Biochemist: The target is sulfiredoxin: MGLRAGGALGRAGADRGAREGPGPGGGAQGGSIHSGCIAAVHNVPMSVLIRPLPSVLDPAKVQSLVDTIRENPDSVPPIDVLWIKGAQGGDYFYSFGGCHRYAAYQQLQRETIPAKLVQSTISDLRVYLGSSTPDLQ

The starting minibinder is: LPFETMEEVIEYFEELLERDGYEEAEKQFTIFMENVEADYPQFNSADKVRLGVIIYKLLMKFKRANQ

Co-folded model of the target and the binder:
């Protein structure tokens, strides 16, 4: 059971993610997470994950993960999730990897998936990405 | 894939885009991101997330330029 202070992940029931969409809140217990880059594990609502890449799935690998999640869930690593505070105060959650884990949790009809949240801001990303950052809405 | 640094990974995808185009680069990027945890234990969660963002932006820039 990840860090599930009701507010943070409860707010994560929002629909699509974008740079300014009605994103879910990020902070787990009572608000903002320490200065970003903390790799704490949270249970993130699957409905708020933005996955820009296509999934290339090996069905056998998905089924193996389904079985593992049922029998020994602690052995399945949390996925990495980028948590961005949008310019208008929304929260956005991006995932670029972990397609088999995502598919397995989806097949099991789970509401949440364990994730290591890496918090950042659009400003921080612009220092590294330059003017390309707006494409990551 | 014999990468030691994030910069090397980024350069690889830049070259792959120019050489083989968007579809192949997206495929290899998807595979890379799926395997980065196992293949590159020296990359922490922040590194993996930053690689994801940077390379995805390269892909989108290339895709937009070909429209």
């Amino acid at each position: 059971m990840g860090l599930r202070a009701g507010g943070a992940l409860g707010r994560a029931g929002a629909d699509r993610g974008a740079r300014e969409g009605p994103g879910p809140g990020g902070g787990a217990q009572g608000g903002s997470i320490h200065s970003g880059c903390i790799a704490a594990v949270h249970n993130v609502p699957m409905s708020v994950l933005i996955r820009p890449l296509p999934s290339v799935l090996d069905p056998a690998k998905v089924q193996s993960l389904v079985d593992t999640i049922r029998e020994n869930p602690d052995s399945v690593p949390p996925i990495d999730v980028l948590w961005i505070k949008g310019a208008q105060g929304g929260d956005y959650f991006y995932s670029f990897g972990g397609c088999h884990r995502y598919a397995a949790y989806q097949q099991l009809q789970r509401e949440t998936i364990p994730a290591k949240l890496v918090q950042s801001t659009i400003s921080d990303l612009r220092v590294y990405l330059g003017s390309s950052t707006p494409d990551l809405q | 894939l014999p990468f030691e640094t994030m910069e090397e990974v980024i350069e690889y995808f830049e070259e792959l885009l120019e050489r083989d185009g968007y579809e192949e680069a997206e495929k290899q990027f998807t595979i890379f991101m799926e395997n980065v945890e196992a293949d590159y234990p020296q990359f922490n969660s922040a590194d993996k997330v930053r690689l994801g963002v940077i390379i995805y932006k390269l892909l989108m820039k290339f895709k937009r330029a070909n429209q």

Structural biologist: All structures and effects on binding here are computed, not measured, and may be mistaken.

Biochemist: What does the binder substitution p.Gly52Tyr do?

Structural biologist: Gly52, in helix 3, only grazes target Phe96. With tyrosine, predicted binding is weaker, so the starting design remains the current lead. The ring lies against target Phe96, Gly97 and Cys99, but the binder docks differently, perhaps to make room for it.

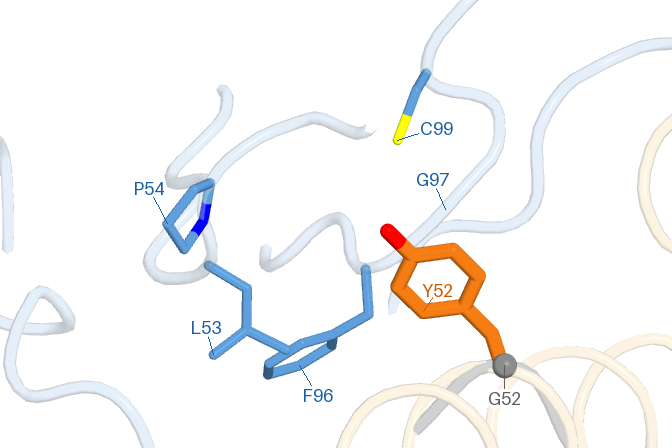
The p.Gly52Tyr site near target Phe96, Gly97 and Cys99, with the old binder overlaid on the new pose, the old residue gray, the new orange and the target blue. Here and below, any dashes link polar atoms that lie close in one sampled model; some don't hold up in repeat predictions, and the text doesn't count them.

Biochemist: And p.Lys57Ile, further along that helix?

Structural biologist: Lys57 has no consistent partner on the target. The variant ranks far worse, with no reliable docking arrangement. Lost contacts don't explain this, though a stiff, branched side chain may fit less easily than flexible lysine.

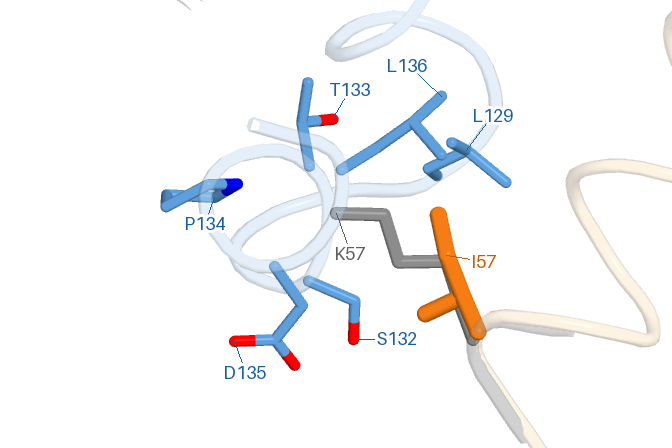
Binder p.Lys57Ile, overlaid near target Leu129 and Ser132.

Biochemist: What about p.Met33Trp in helix 2?

Structural biologist: Met33 rests against target Phe96. Tryptophan is predicted to destabilize the complex greatly, leaving the binder's placement uncertain. Its rigid rings probably cannot fit where methionine bends into place.

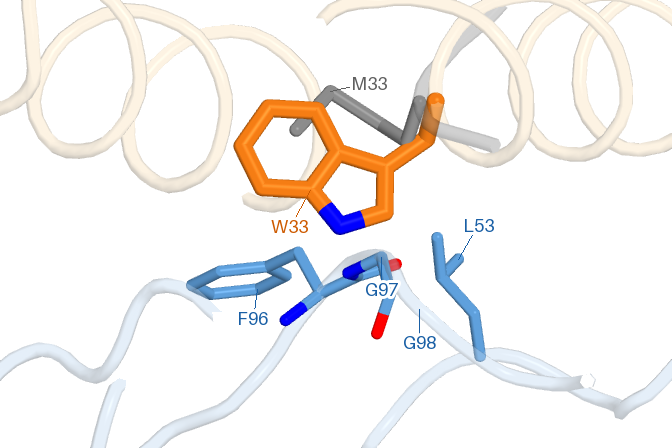
Binder p.Met33Trp, superposed beside target Leu53 and Phe96.

Biochemist: How does p.Glu34Ile fare together with p.Val53Ser?

Structural biologist: Glu34, in helix 2, nestles against target Gly98, Cys99 and His100, hydrogen-bonding to the histidine and to the backbone of the other two. Binder Val53, in helix 3, touches target Phe96. Predicted binding is much weaker, and no dependable interface emerges. Lost hydrogen bonds, lost nonpolar packing or both could be responsible.

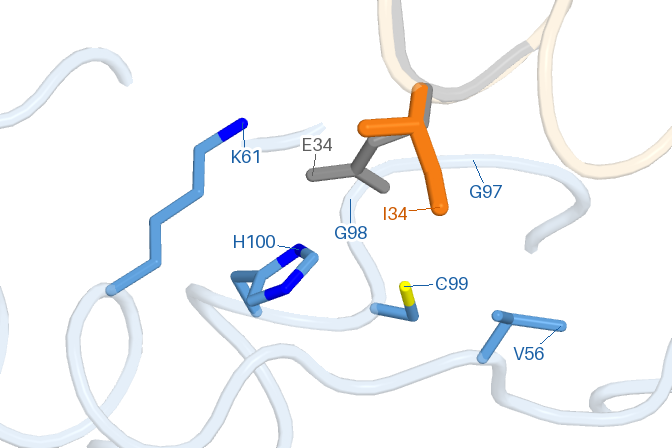
Binder p.Glu34Ile, overlaid near target Gly98, Cys99 and His100.

Biochemist: And the round pairing p.Glu37Trp with p.Arg50Trp?

Structural biologist: Glu37, in helix 2, forms a salt bridge with target Arg101 and lies near the target's similarly charged Asp80. Binder Arg50, in helix 3, makes no lasting contact. The pair ranks far worse and cannot be placed reliably. Losing the bridge or adding bulk may be the cause, but the effects are inseparable here.

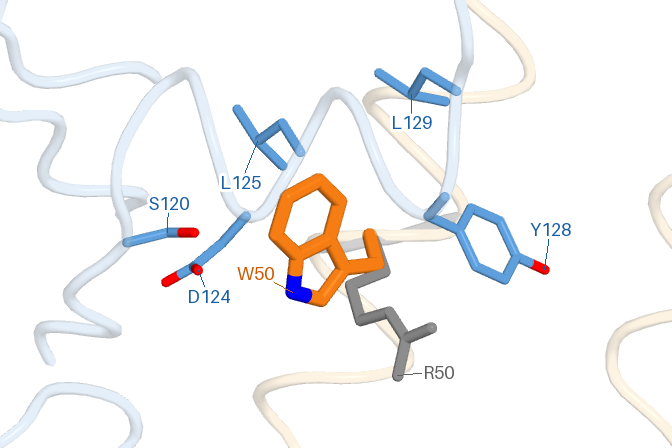
Binder p.Arg50Trp, superposed near target Leu125 and Tyr128.

Biochemist: What happens with p.Glu34Gln alone?

Structural biologist: This replaces the glutamate bonded to target Gly98, Cys99 and His100, and is predicted to destabilize the complex severely. No clear binding mode remains. Glutamine is similar in size but neutral, which suggests the negative charge matters.

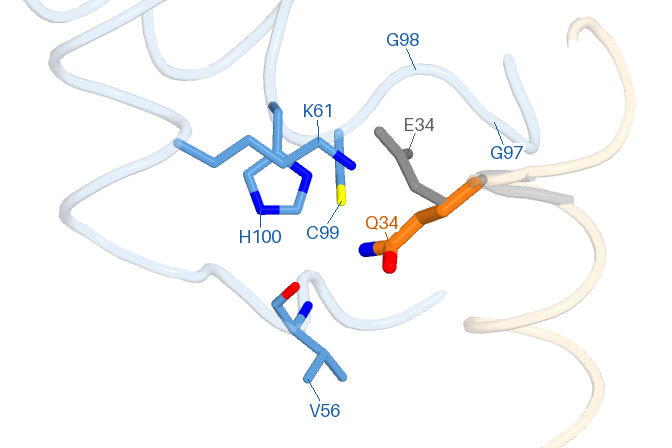
Binder p.Glu34Gln, overlaid beside target Lys61, Cys99 and His100.

Biochemist: How about p.Lys48Tyr?

Structural biologist: Lys48, in helix 3, makes a salt bridge with target Asp80. Predicted binding is far weaker with tyrosine, and the docking is unresolved, plausibly because an uncharged ring cannot replace that ion pair.

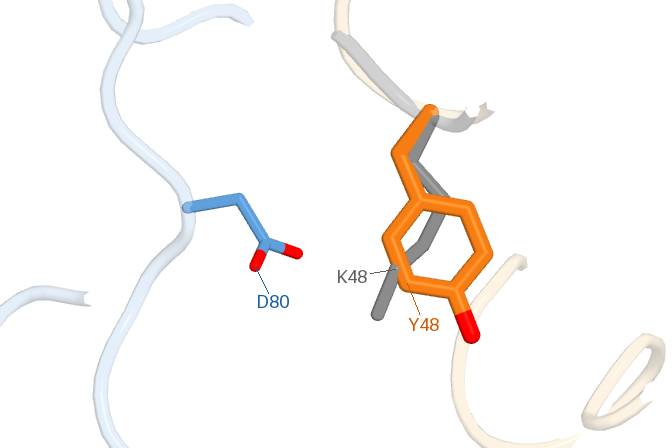
Binder p.Lys48Tyr, superposed beside target Asp80.

Biochemist: What comes of combining p.Ser45Ile and p.Gly52Trp?

Structural biologist: In binder helix 3, Ser45 hydrogen-bonds to target Asp80, while Gly52 brushes target Phe96. The combination ranks much worse, without a trustworthy placement. Isoleucine lacks the hydroxyl and tryptophan may crowd the interface, but neither can be singled out.

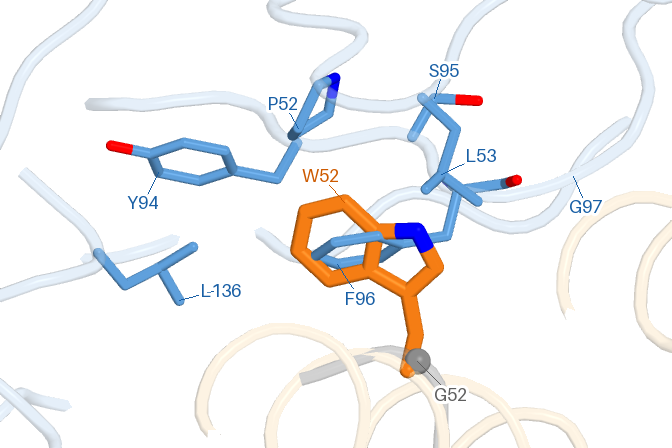
Binder p.Gly52Trp, overlaid near target Phe96 and Gly97.

Biochemist: And p.Glu34Lys?

Structural biologist: That reverses the charge facing target Gly98, Cys99 and His100. Predicted binding is much weaker, with no well-defined interface. A target helix begins there, and its exposed backbone NH groups would be expected to prefer an anion.

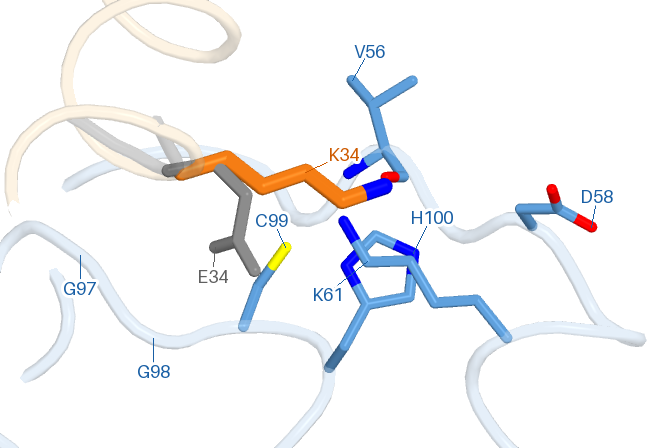
Binder p.Glu34Lys, superposed near target Lys61, Cys99 and His100.

Biochemist: What does p.Lys57Leu give?

Structural biologist: The lysine has no regular target contact to lose. Leucine ranks far worse, and its contacts cannot be assigned. Taken with isoleucine, it suggests that sizeable hydrophobic groups suit this spot poorly.

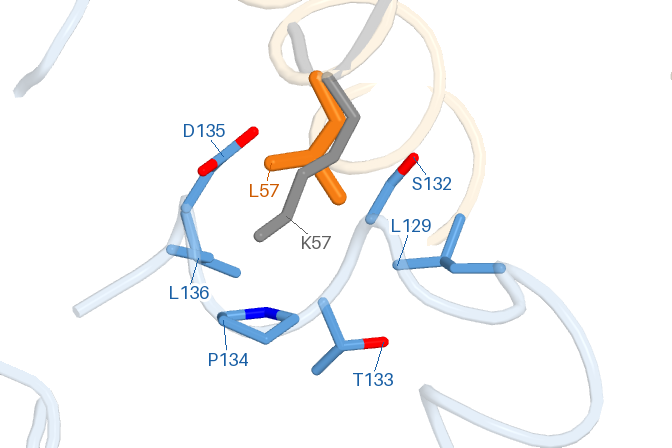
Binder p.Lys57Leu, overlaid near target Leu129 and Leu136.

Biochemist: How does p.Val49Gly compare with the current lead?

Structural biologist: Val49, in helix 3, sits against Asp80, Leu82 and Val118 on the target's strands. Glycine is predicted to destabilize the complex sharply, and no convincing arrangement appears. It probably leaves a packing gap and may loosen the helix.

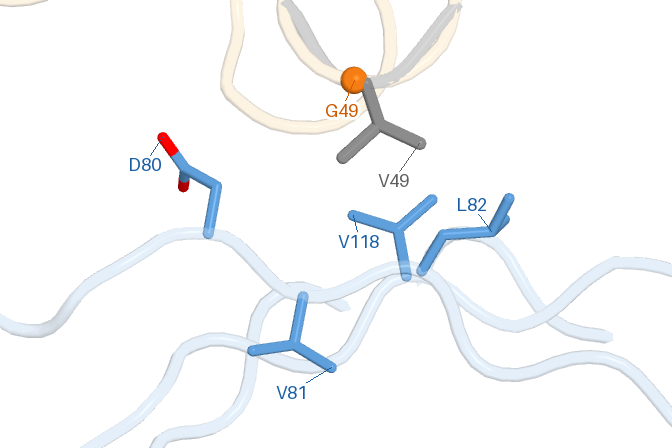
Binder p.Val49Gly, superposed by target Asp80, Leu82 and Val118.

Biochemist: And p.Glu26Arg with p.Tyr56Phe?

Structural biologist: Glu26, in helix 2, touches target Pro54, and binder Tyr56, in helix 3, meets target Pro52, Leu53 and Phe96. The variant ranks far worse, with its position undetermined. Either the reversed charge or the missing hydroxyl could contribute.

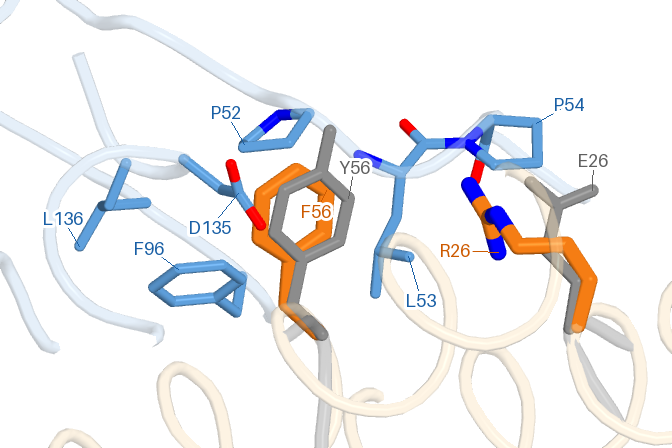
Binder p.Glu26Arg and p.Tyr56Phe, overlaid near target Pro52, Leu53, Pro54 and Phe96.

Biochemist: What about p.Glu34Met?

Structural biologist: The glutamate supplies both packing and hydrogen bonds at target Gly98, Cys99 and His100. With methionine, predicted binding is far weaker and the docking unreliable. A flexible chain without the carboxylate apparently isn't enough.

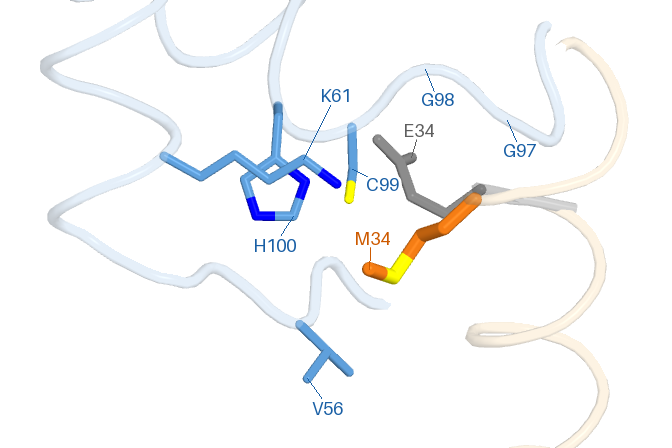
Binder p.Glu34Met, superposed near target Gly98, Cys99 and His100.

Biochemist: And p.Lys57Gly?

Structural biologist: This removes the lysine side chain, which has no settled partner. The variant ranks better and becomes the current lead. Gly57 lightly touches target Leu129, and binder Val53 gains packing with target Leu125, while binder Tyr56 loses its contact with target Leu53. Given the isoleucine and leucine results, less bulk may let helix 3 seat more comfortably.

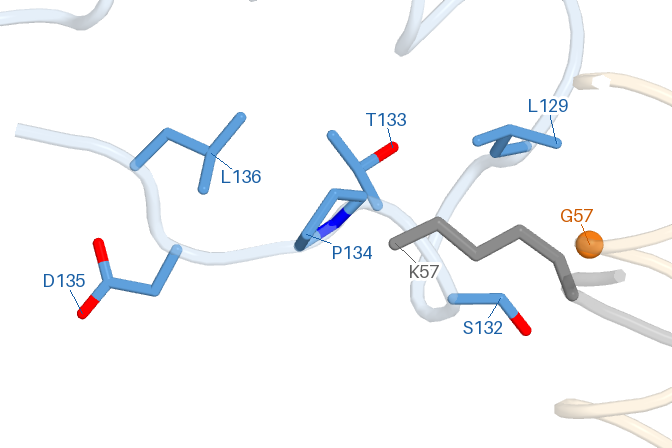
Binder p.Lys57Gly near target Leu129 and Ser132.

Biochemist: On that background, what does p.Phe29Val do?

Structural biologist: Phe29, in helix 2, leans on target Leu53. Valine is predicted to destabilize the complex greatly and is not kept. No firm placement results, perhaps because the shorter side chain cannot reach the leucine.

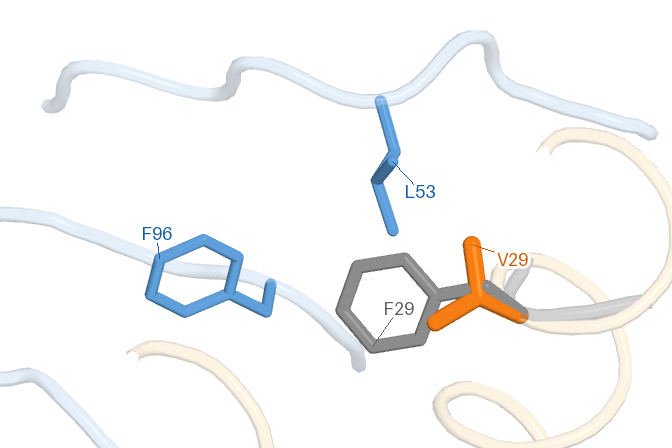
Binder p.Phe29Val, overlaid beside target Leu53 and Phe96.

Biochemist: How does the round with p.Glu34Asp and p.Glu37Asp go?

Structural biologist: In the current lead, Glu34 contacts target Gly98 and Cys99 and hydrogen-bonds to their backbone, while binder Glu37 pairs with target Arg101, near target Asp80. Predicted binding is stronger, and both substitutions carry forward.

Asp34 fits against target Gly98, Cys99 and His100, hydrogen-bonding to the backbone of the latter two and to the histidine side chain. Binder Asp37 keeps the same neighbors. The binder shifts, and its Thr30 now hydrogen-bonds to the backbone of target Pro54 and touches target Ser55 and Val56. Shorter acids may draw helix 2 closer while preserving charge, though neither earns the credit alone.

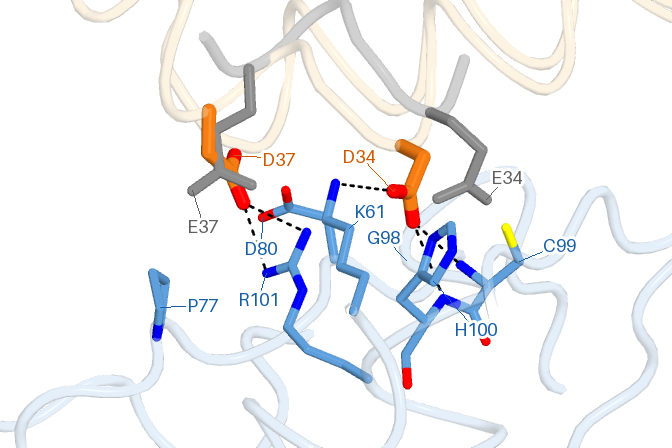
Binder p.Glu34Asp and p.Glu37Asp with target Asp80, Cys99, His100 and Arg101.

Biochemist: What happens with p.Lys48Arg?

Structural biologist: Lys48 lies against target Asp80 and forms a salt bridge with it. Arginine is predicted to stabilize the complex and joins the current lead. It keeps both interactions, despite approaching the target's positive Lys116. Binder Asp34 gains a backbone hydrogen bond with target Arg101, and binder Asp37 is no longer close to target Asp80. The broader guanidinium group may hold the bridge in a geometry that eases repulsion between those acids.

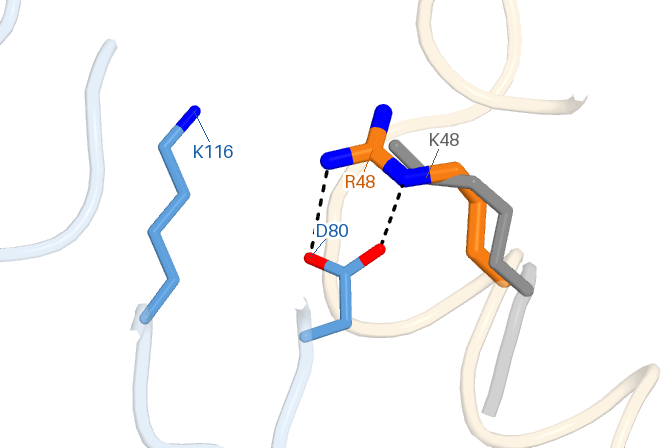
Binder p.Lys48Arg with target Asp80 and Lys116.

Biochemist: Which design is best overall?

Structural biologist: The one carrying p.Glu34Asp, p.Glu37Asp, p.Lys48Arg and p.Lys57Gly ranks far better than the start, with a confidently predicted interface. Its sequence is: LPFETMEEVIEYFEELLERDGYEEAEKQFTIFMDNVDADYPQFNSADRVRLGVIIYGLLMKFKRANQ

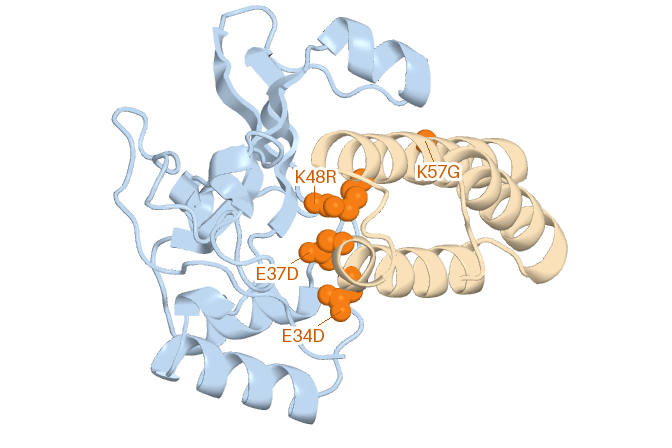
The whole final complex, with the target pale blue, the binder pale orange and side chains that differ from the start as orange spheres.

Biochemist: So what does this target want from a binder?

Structural biologist: The predictions favor an acid at binder position 34, facing target Gly98 through Arg101, and another at binder position 37 for target Arg101, with paired aspartates ranking best. Target Asp80 suits a positive residue at binder position 48, preferably arginine, alongside a hydrogen bond from binder Ser45.

They also favor keeping the nonpolar contacts: binder Phe29 on target Leu53, binder Met33, Val53 and Tyr56 around target Phe96, and binder Val49 on target Leu82 and Val118. Glycine is the best residue tried at binder positions 52 and 57. In the binder, the predictions argue against adding bulk at those sites or at 33, shrinking 29 or 49, and removing the charge at 34 or 48.